# Tuning a helical minibinder against an Anatidae phospholipase A2

The binder covers a surface of this phospholipase A2, from the duck family, that combines the chain's N-terminal stretch, helices and loops rich in leucines and aromatics, and a basic region near the C-terminus. Its second and third helices make the starting contacts.

Target: MNSLLVLALLPADFPPGSSLAGGNLWDLQKMLTKVTGRNAILYYSFYGCYCGLGGRGRPKDATDRCCQLHDTCYDGLLRHGCDAKKQRYRYSWHGGSPTCHRDSWCAQLSCECDRSLGLCLRSSRRSYSKRYRLYPRYRCR

Starting binder, 75 residues: NELLEGLSEENRERVLRMLKMTEWYLKELLEQILEAGGDEEEMEEFKEFVETSEEVMEEIVKEVVEEDEEEEAAQ

Structure prediction before any mutation:
């Protein structure tokens, strides 16, 4: 098992400044993995036209639309001074879904964006298509 | 890896992008855990997530290889 060796030996060929990981990626990953029952990074970070980094064009299916809505959710918060990508939040797990804690306006709404994504992805699981899992972004128009 | 050398250019790029971006994500997660002062329990959760991620990546690579072989045979 080479997990620690892989982490220690990864050269940073990918530019680190292209995405500011300012806070909550680990919490998001854990929430989505628990809600969907799938490794969230590998199932949903390269999916379709909207799941993962940025997005454009027509979403490919229901799963991709979930990601499009989430992108819109984050954009709306950003326009009102809340950078959800950098906002830590807390939630509890109740009855198979996350429940966002009362907190600052930005923290609570950031959590709600992520909660909505997880529930949307779970409800769309039956139509998930492996053909879109590593979708080439140049095909998104 | 030797399996990647036999793939079409498009399928090789798909796999390489996944591998490179997944490594980037795992590095970012580790940095966030360390910056927040992650304890031994959180580090163990992360190690399990890395192991799971490696298993899924291997499965996905095998699926792409199978797709590539099917595409080649259909031509």
């Amino acid at each position: 098992m080479n997990s620690l060796l892989v982490l220690a030996l990864l050269p940073a060929d990918f530019p680190p400044g292209s995405s500011l990981a300012g806070g909550n990626l680990w919490d998001l990953q854990k929430m989505l993995t628990k809600v969907t029952g799938r490794n969230a990074i590998l199932y949903y970070s390269f999916y379709g036209c909207y799941c993962g980094l940025g997005g454009r064009g027509r979403p490919k299916d229901a799963t991709d639309r979930c990601c499009q809505l989430h992108d819109t959710c984050y954009d709306g918060l950003l326009r009102h001074g809340c950078d959800a990508k950098k906002q830590r939040y807390r939630y509890s797990w109740h009855g198979g879904s996350p429940t966002c804690h009362r907190d600052s306006w930005c923290a609570q709404l950031s959590c709600e964006c992520d909660r909505s994504l997880g529930l949307c992805l779970r409800s769309s699981r039956r139509s998930y298509s492996k053909r879109y899992r590593l979708y080439p972004r140049y095909r998104c128009r | 890896n030797e399996l990647l050398e036999g793939l079409s250019e498009e399928n090789r790029e798909r796999v390489l992008r996944m591998l490179k971006m997944t490594e980037w994500y795992l590095k970012e997660l580790l940095e966030q855990i360390l910056e927040a002062g992650g304890d031994e329990e959180e580090m163990e959760e992360f190690k399990e997530f890395v192991e799971t991620s490696e298993e899924v990546m291997e499965e996905i690579v095998k699926e792409v290889v199978e797709e590539d072989e099917e595409e080649e045979a259909a031509q």

All structures and outcomes here come from computation, not from experiment. Each mutant is built on the baseline, meaning the best design so far, and compared with it. Mutations are always in the binder, and target residues are identified as such.

## 1. Leu29Val/Phe49Trp

Leu29, in helix 2, lies against target Leu25 and Trp26. Phe49, in helix 3, meets target Trp26, Gln29, Asn39 and Ile41. This mutant is predicted to bind the target less well, so the baseline stays.

The binder shifts, with Val29 losing target Leu25 and Trp49 losing target Asn39. Shrinking one hydrophobic side chain while enlarging another may spoil their fit around target Trp26.

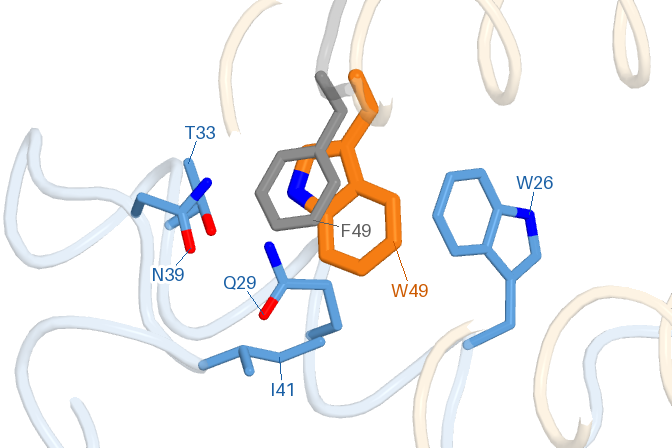
Phe49Trp near target Trp26, Gln29, Asn39 and Ile41, with the old side chain gray, the new one orange and target residues blue. These views use one predicted model apiece and draw its polar contacts as dashes; the description keeps to bonds found in a majority of the models.

## 2. Glu23Phe/Val56Ile

Glu23, in helix 2, touches target Leu10, and Val56, in helix 3, touches target Leu42. Here the mutations keep predicted binding steady and are not retained.

Phe23 finds no lasting partner, while Ile56 adds target Asn39 and Tyr43 to its contacts. The gain and loss may cancel, or both may be minor.

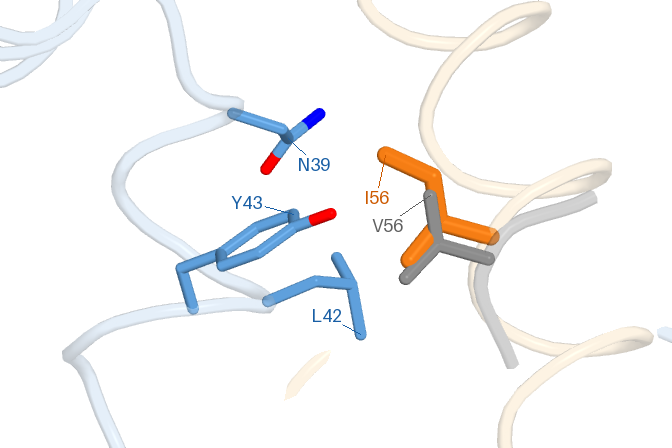
Val56Ile beside target Asn39, Leu42 and Tyr43.

## 3. Tyr25Asp/Leu29Ile

Tyr25, in helix 2, rests on target Ile41, Ser45 and Phe46, and Leu29 on target Leu25 and Trp26. The computed affinity holds steady, leaving the baseline in place.

The pose moves, and Asp25 touches only target Leu25. Ile29 keeps leucine's partners, as suits a similarly sized hydrophobe. The contacts don't explain why losing the tyrosine ring costs so little.

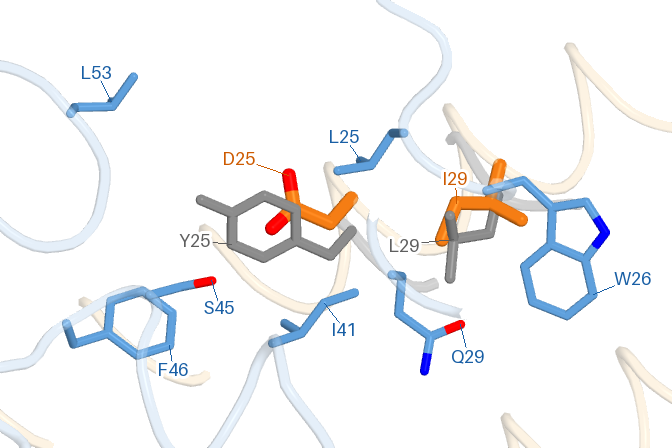
Tyr25Asp/Leu29Ile among target Leu25, Trp26, Ile41, Ser45 and Phe46.

## 4. Leu29Phe/Glu54Lys

Leu29 contacts target Leu25 and Trp26, while Glu54, in helix 3, hydrogen-bonds to target Ser3. The pair is predicted to favor complex formation and becomes the baseline.

Phe29 keeps the old partners and reaches target Gln29 and Ile41, whereas Lys54 has no stable contact. Binder Gln32 and Glu35 gain hydrogen bonds to the target backbone at Leu20 and Gly22, respectively. A larger ring covering more hydrophobic surface is a plausible cause, though the charge reversal could also contribute.

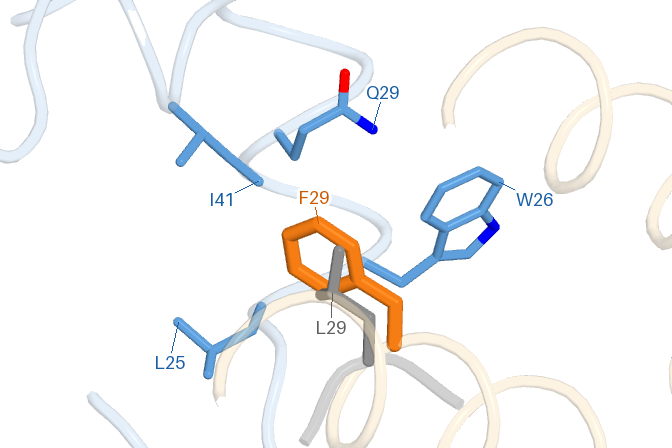
Leu29Phe with target Leu25, Trp26, Gln29 and Ile41.

## 5. Met21Glu/Val56Gln

Met21, in helix 2, sits against target Phe14 and Phe46, and Val56 against target Leu42. In the model, these mutations appear neutral, and the baseline is unchanged.

Glu21 keeps only target Phe46, and Gln56 just grazes target Leu42 and its surroundings. New contacts from binder Arg17 to target Phe46 and binder Lys27 to target Phe14 may make up the difference.

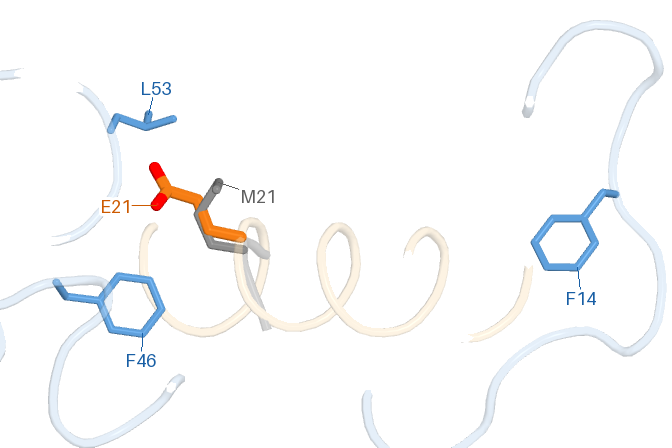
Met21Glu near target Phe14, Phe46 and Leu53.

## 6. Glu31Gln/Glu35Lys

Both sit in helix 2, where Glu31 has no regular target partner and Glu35 hydrogen-bonds to the backbone of target Gly22. The mutant is expected to bind about equally well and is set aside.

Gln31 stays free, and Lys35 only brushes target Ala21 and Gly22. The lost bond seems to be worth little, perhaps because water can replace it.

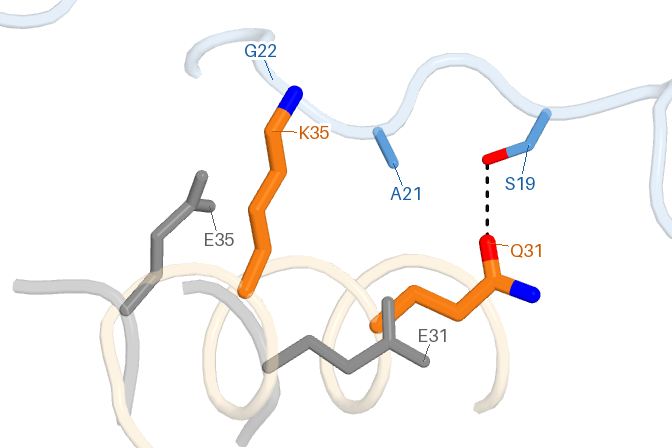
Glu31Gln/Glu35Lys near target Ser19, Ala21 and Gly22.

## 7. Phe29Met/Gln32Arg

Phe29 covers target Leu25, Trp26, Gln29 and Ile41. One helical turn along, Gln32 hydrogen-bonds to the backbone of target Leu20, Leu25 and Trp26. Here predicted binding stays level, so the baseline stands.

Met29 reaches everything the ring did, suggesting that a long, flexible hydrophobe can serve too. Arg32 gives up the hydrogen bonds and leans on target Gly22 and Gly23. Added packing by binder Tyr25 and Glu45 may compensate.

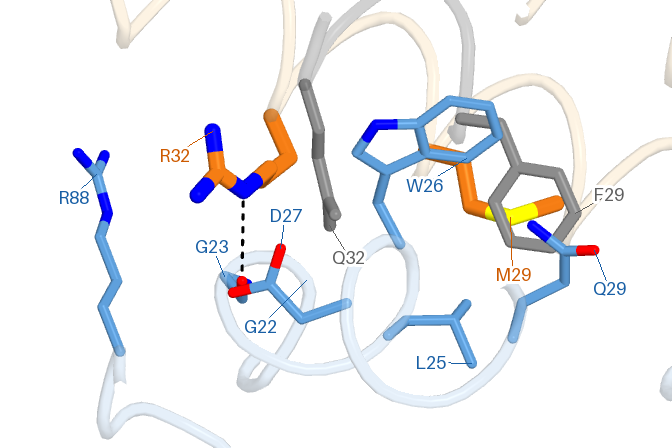
Phe29Met/Gln32Arg around target Gly22, Gly23, Leu25 and Trp26.

## 8. Gln32Glu/Glu45Ile

Gln32 bonds to the backbone of target Leu20, Leu25 and Trp26, and Glu45, in helix 3, forms a salt bridge with target Lys30. The modelled affinity is about unchanged, and neither mutation is kept.

Glu32 still bonds to target Leu25 and Trp26, as a carboxylate readily accepts hydrogen bonds from backbone amides. Ile45 trades the salt bridge for contact with target Trp26, apparently an even exchange.

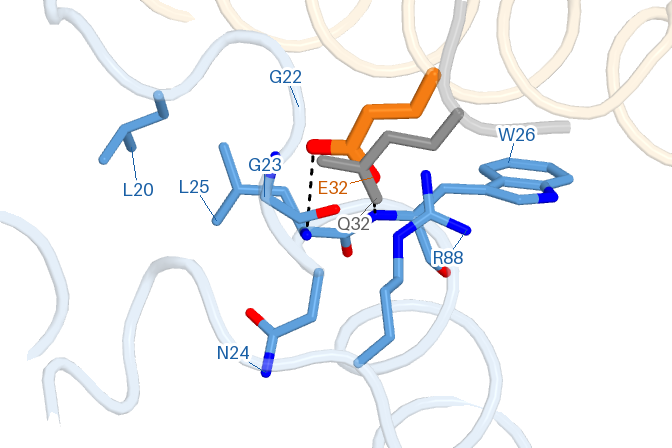
Gln32Glu beside target Gly23, Asn24, Leu25 and Trp26.

## 9. Arg14Pro/Glu58Ile

Arg14, in helix 2, hydrogen-bonds to the backbone of target Leu134 and lies along that residue and target Pro136. Glu58, in helix 3, has no steady partner. The pair is predicted to disfavor complex formation strongly and is dropped.

The binder moves, Pro14 hardly reaches target Leu134, and Ile58 makes no lasting contact. Proline is the likelier cause, since it removes the side-chain bond and lacks the backbone NH that a helix needs.

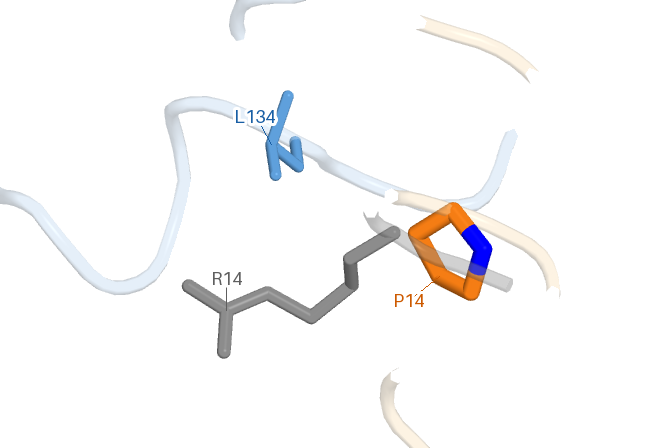
Arg14Pro near target Leu134, with the old binder superimposed on the new pose.

## 10. Glu23Arg/Ile33Phe

In the current baseline, Glu23 touches target Leu7, and Ile33, in helix 2, rests on target Trp26. The mutations appear to compromise computed binding, so the baseline stays.

Arg23 only skims target Leu9, Leu10 and Pro11. Phe33 still meets target Trp26, but the pose shifts and binder Gln32 loses its bonds to target Leu20 and Leu25. The bulkier ring may be displacing this part of the helix.

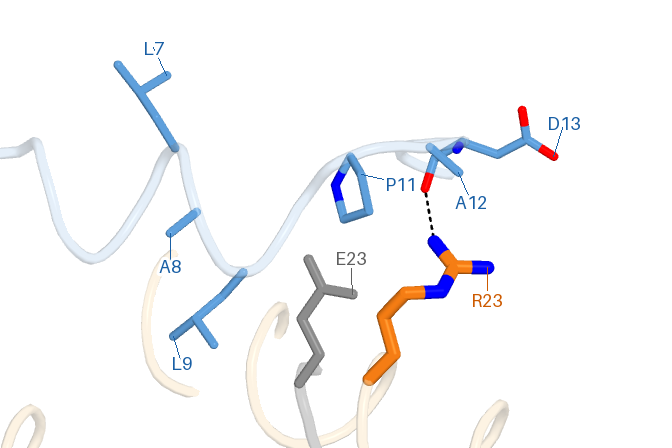
Glu23Arg near target Leu7, Leu9 and Pro11.

## 11. Leu19Phe/Glu35Ile

Leu19, in helix 2, has no consistent target contact, and Glu35 bonds to the backbone of target Gly22. This mutant is predicted to bind about as well as the baseline, which remains.

Neither new side chain settles against the target. The Glu35 bond again looks dispensable, and hydrophobic bulk presumably offers little without a surface to cover.

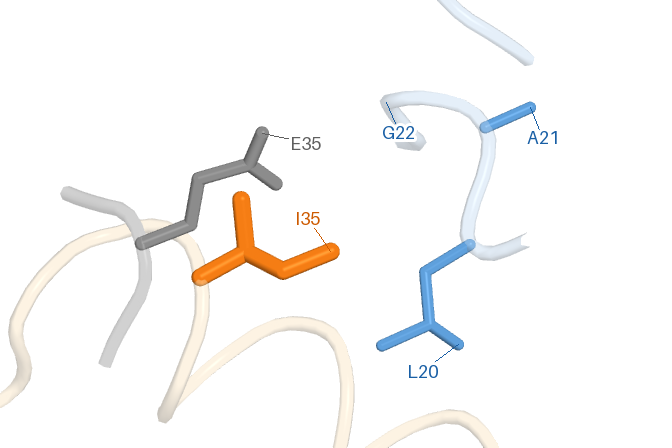
Glu35Ile near target Leu20, Ala21 and Gly22.

## 12. Met21Glu/Phe49Thr

Met21 contacts target Phe14 and Phe46, while Phe49 spans target Trp26, Gln29, Asn39 and Ile41. Here the mutations leave computed binding steady and are not adopted.

In a shifted pose, Thr49 touches only target Trp26. Glu21 keeps target Phe46 and forms a salt bridge with target Arg137, which may offset the missing ring.

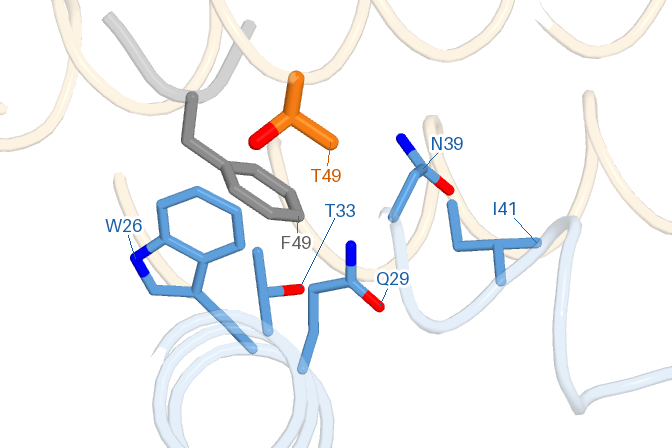
Phe49Thr with target Trp26, Gln29, Asn39 and Ile41.

## 13. Glu10Asp/Met57Trp

Glu10, in helix 2, touches target Pro136, hydrogen-bonds to target Tyr138 and forms a salt bridge with target Arg139. Met57, in helix 3, lies on target Leu42. Predicted affinity declines sharply, and the mutant is discarded.

Asp10 loses all those contacts, while Trp57 still meets target Leu42 in an altered pose. Aspartate has the same charge but is one carbon shorter, so it may not reach. Alternatively, the large tryptophan may push the binder out of position.

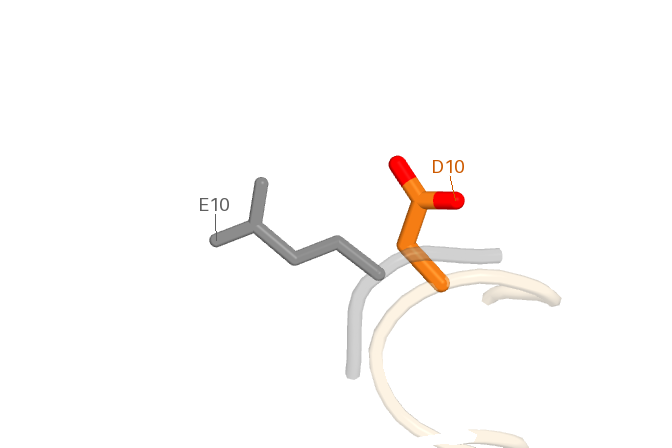
Glu10Asp with the old binder superimposed on the new pose and no target residue close enough to draw.

## 14. Lys20Arg/Phe29Lys

Lys20, in helix 2, only grazes target Leu7, whereas Phe29 covers target Leu25, Trp26, Gln29 and Ile41. The pair is expected to disfavor complex formation heavily, so the baseline holds.

The pose changes, Arg20 brushes target Asp13, and Lys29 keeps only target Trp26. The swap at 20 is conservative, so the likelier problem is a charge placed against a largely hydrophobic patch.

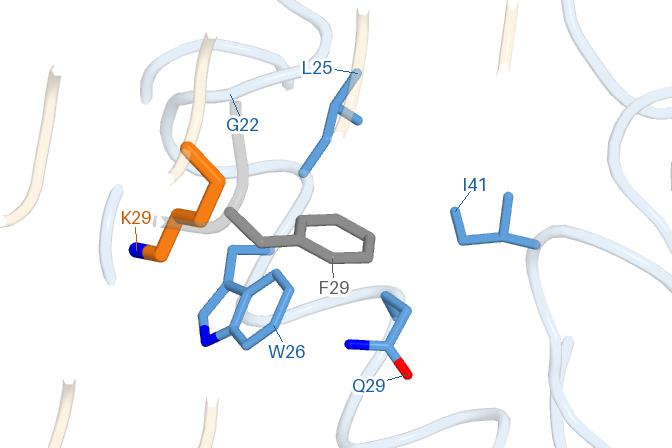
Phe29Lys among target Leu25, Trp26, Gln29 and Ile41.

## 15. Ile33Val/Glu63Trp

Ile33 rests on target Trp26, and Glu63, in helix 3, forms salt bridges with target Lys130 and Arg133. In the model, these mutations appear to weaken binding, and they are left behind.

The binder shifts, with Val33 still touching target Trp26. Trp63 lies against target Lys130 and Arg131 but cannot balance their charge. The lost salt bridges may be responsible, as may the smaller side chain at 33.

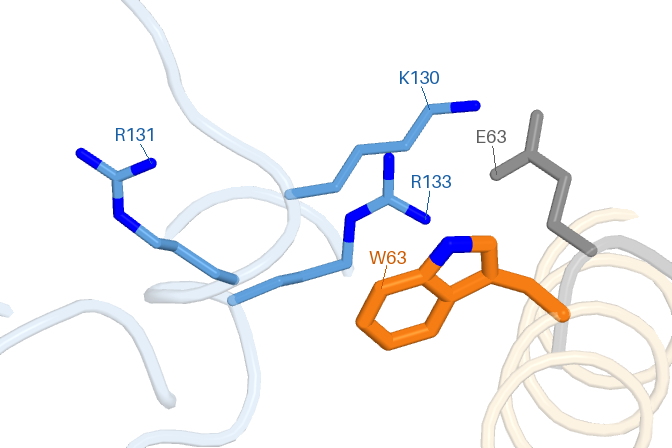
Glu63Trp beside target Lys130, Arg131 and Arg133.

## 16. Glu23His/Phe29Ser

Glu23 touches target Leu7, and Phe29 meets target Leu25, Trp26, Gln29 and Ile41. The mutant is predicted to bind less well and does not replace the baseline.

His23 preserves the contact with target Leu7, but Ser29 reaches only target Trp26. A small polar residue presumably leaves the patch underfilled, which fits the earlier loss when valine occupied this position.

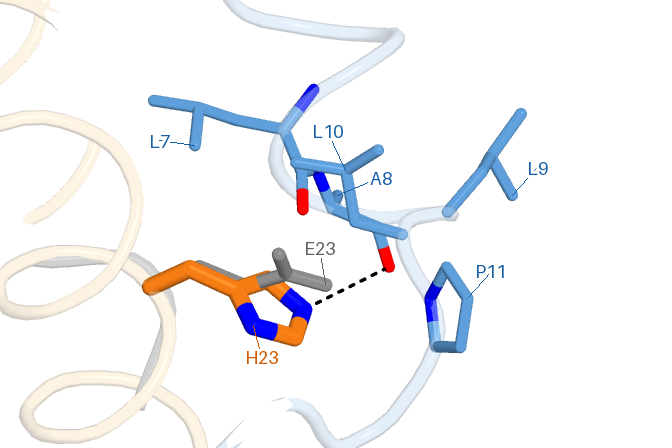
Glu23His near target Leu7, Leu9 and Leu10.

## 17. Lys20Arg/Glu45Leu

Lys20 has slight contact with target Leu7, and Glu45 pairs with target Lys30. Here expected binding stays steady, so the baseline does too.

Arg20 skims target Leu9, and Leu45 rests on target Trp26, as isoleucine did. Seeing Lys20Arg tolerated here strengthens the suspicion that Phe29Lys caused the drop in mutant 14.

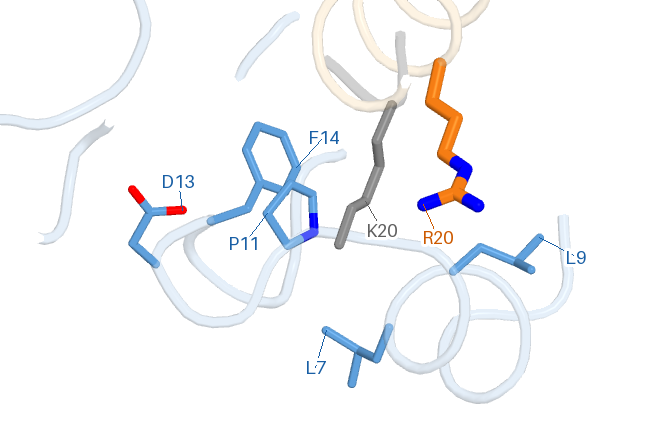
Lys20Arg near target Leu7, Leu9, Asp13 and Phe14.

## 18. Phe49Met/Ile60Val

Phe49 contacts target Trp26, Gln29, Asn39 and Ile41, and Ile60, in helix 3, contacts target Arg133 and Leu134. The predicted affinity holds, and the pair is not carried forward.

Met49 loses only target Asn39, while Val60 loses target Leu134. Binder Thr22 and Leu26 now touch target Ile41. Methionine's flexibility and this added packing may cover the losses.

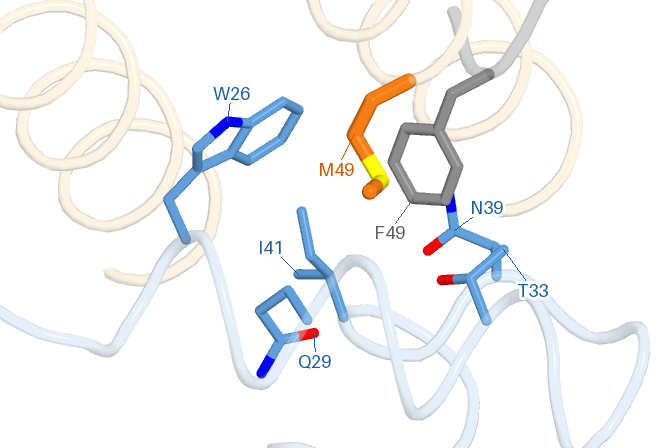
Phe49Met with target Trp26, Gln29, Asn39 and Ile41.

## 19. Val56Glu/Glu58Ala

Val56 lies against target Leu42, and Glu58 has no regular target partner. The pair is predicted to favor complex formation and becomes the baseline.

The pose shifts, yet Glu56 still touches only target Leu42, and Ala58 stays free. The hydrogen bonds to target Leu20 and Gly22 disappear, so the contacts don't explain the gain. Glutamate and alanine both suit helices better than valine, but isoleucine and glutamine at 56 brought no gain in their mutants, and neither mutation here is tested alone.

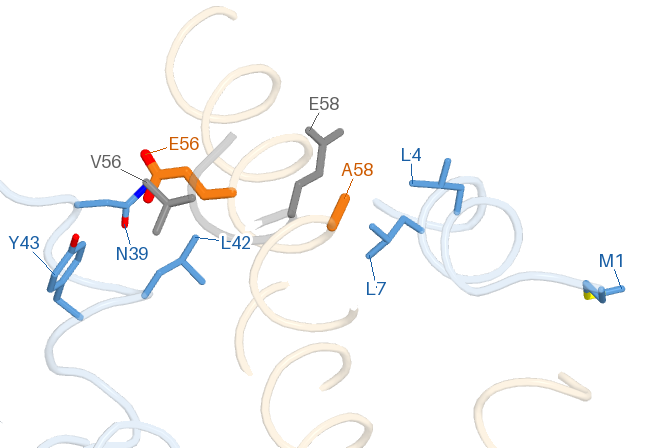
Val56Glu/Glu58Ala near target Asn39, Leu42 and Tyr43.

## The best design

The best design carries Leu29Phe/Glu54Lys/Val56Glu/Glu58Ala. It is predicted to bind far better than the starting binder, and its interface is modelled with confidence.

Final sequence: NELLEGLSEENRERVLRMLKMTEWYLKEFLEQILEAGGDEEEMEEFKEFVETSKEEMAEIVKEVVEEDEEEEAAQ

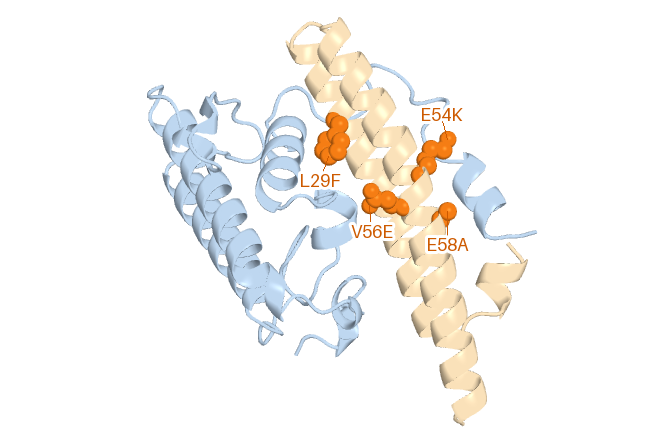
The whole final complex, with the target pale blue, the binder pale orange and side chains that differ from the start as orange spheres.

## What this target wants from a binder

Because the mutations come in pairs, preferences at single positions are inferences. The clearest is for a large hydrophobe at binder position 29, covering target Leu25, Trp26, Gln29 and Ile41. The predictions favor phenylalanine there and tolerate methionine, while mutants with valine, serine or lysine fall behind. Nearby, they favor keeping Ile33 against target Trp26. Position 49 accepts phenylalanine or methionine, and even threonine alongside Met21Glu, but the tryptophan mutant fares worse.

At the target's basic C-terminal region, the predictions favor long, charged side chains on the binder: Glu10 for target Tyr138 and Arg139, Glu63 for target Lys130 and Arg133, and Arg14 for the backbone of target Leu134. Binder Met18, Glu56, Met57 and Ile60 surround target Leu42 in the best design. Binder positions 20, 21, 31, 32, 35 and 45 look more forgiving.

The models argue most strongly against proline at 14, lysine at 29, and shortening Glu10 while enlarging Met57. They also show no benefit from added hydrophobic bulk that fails to reach the target.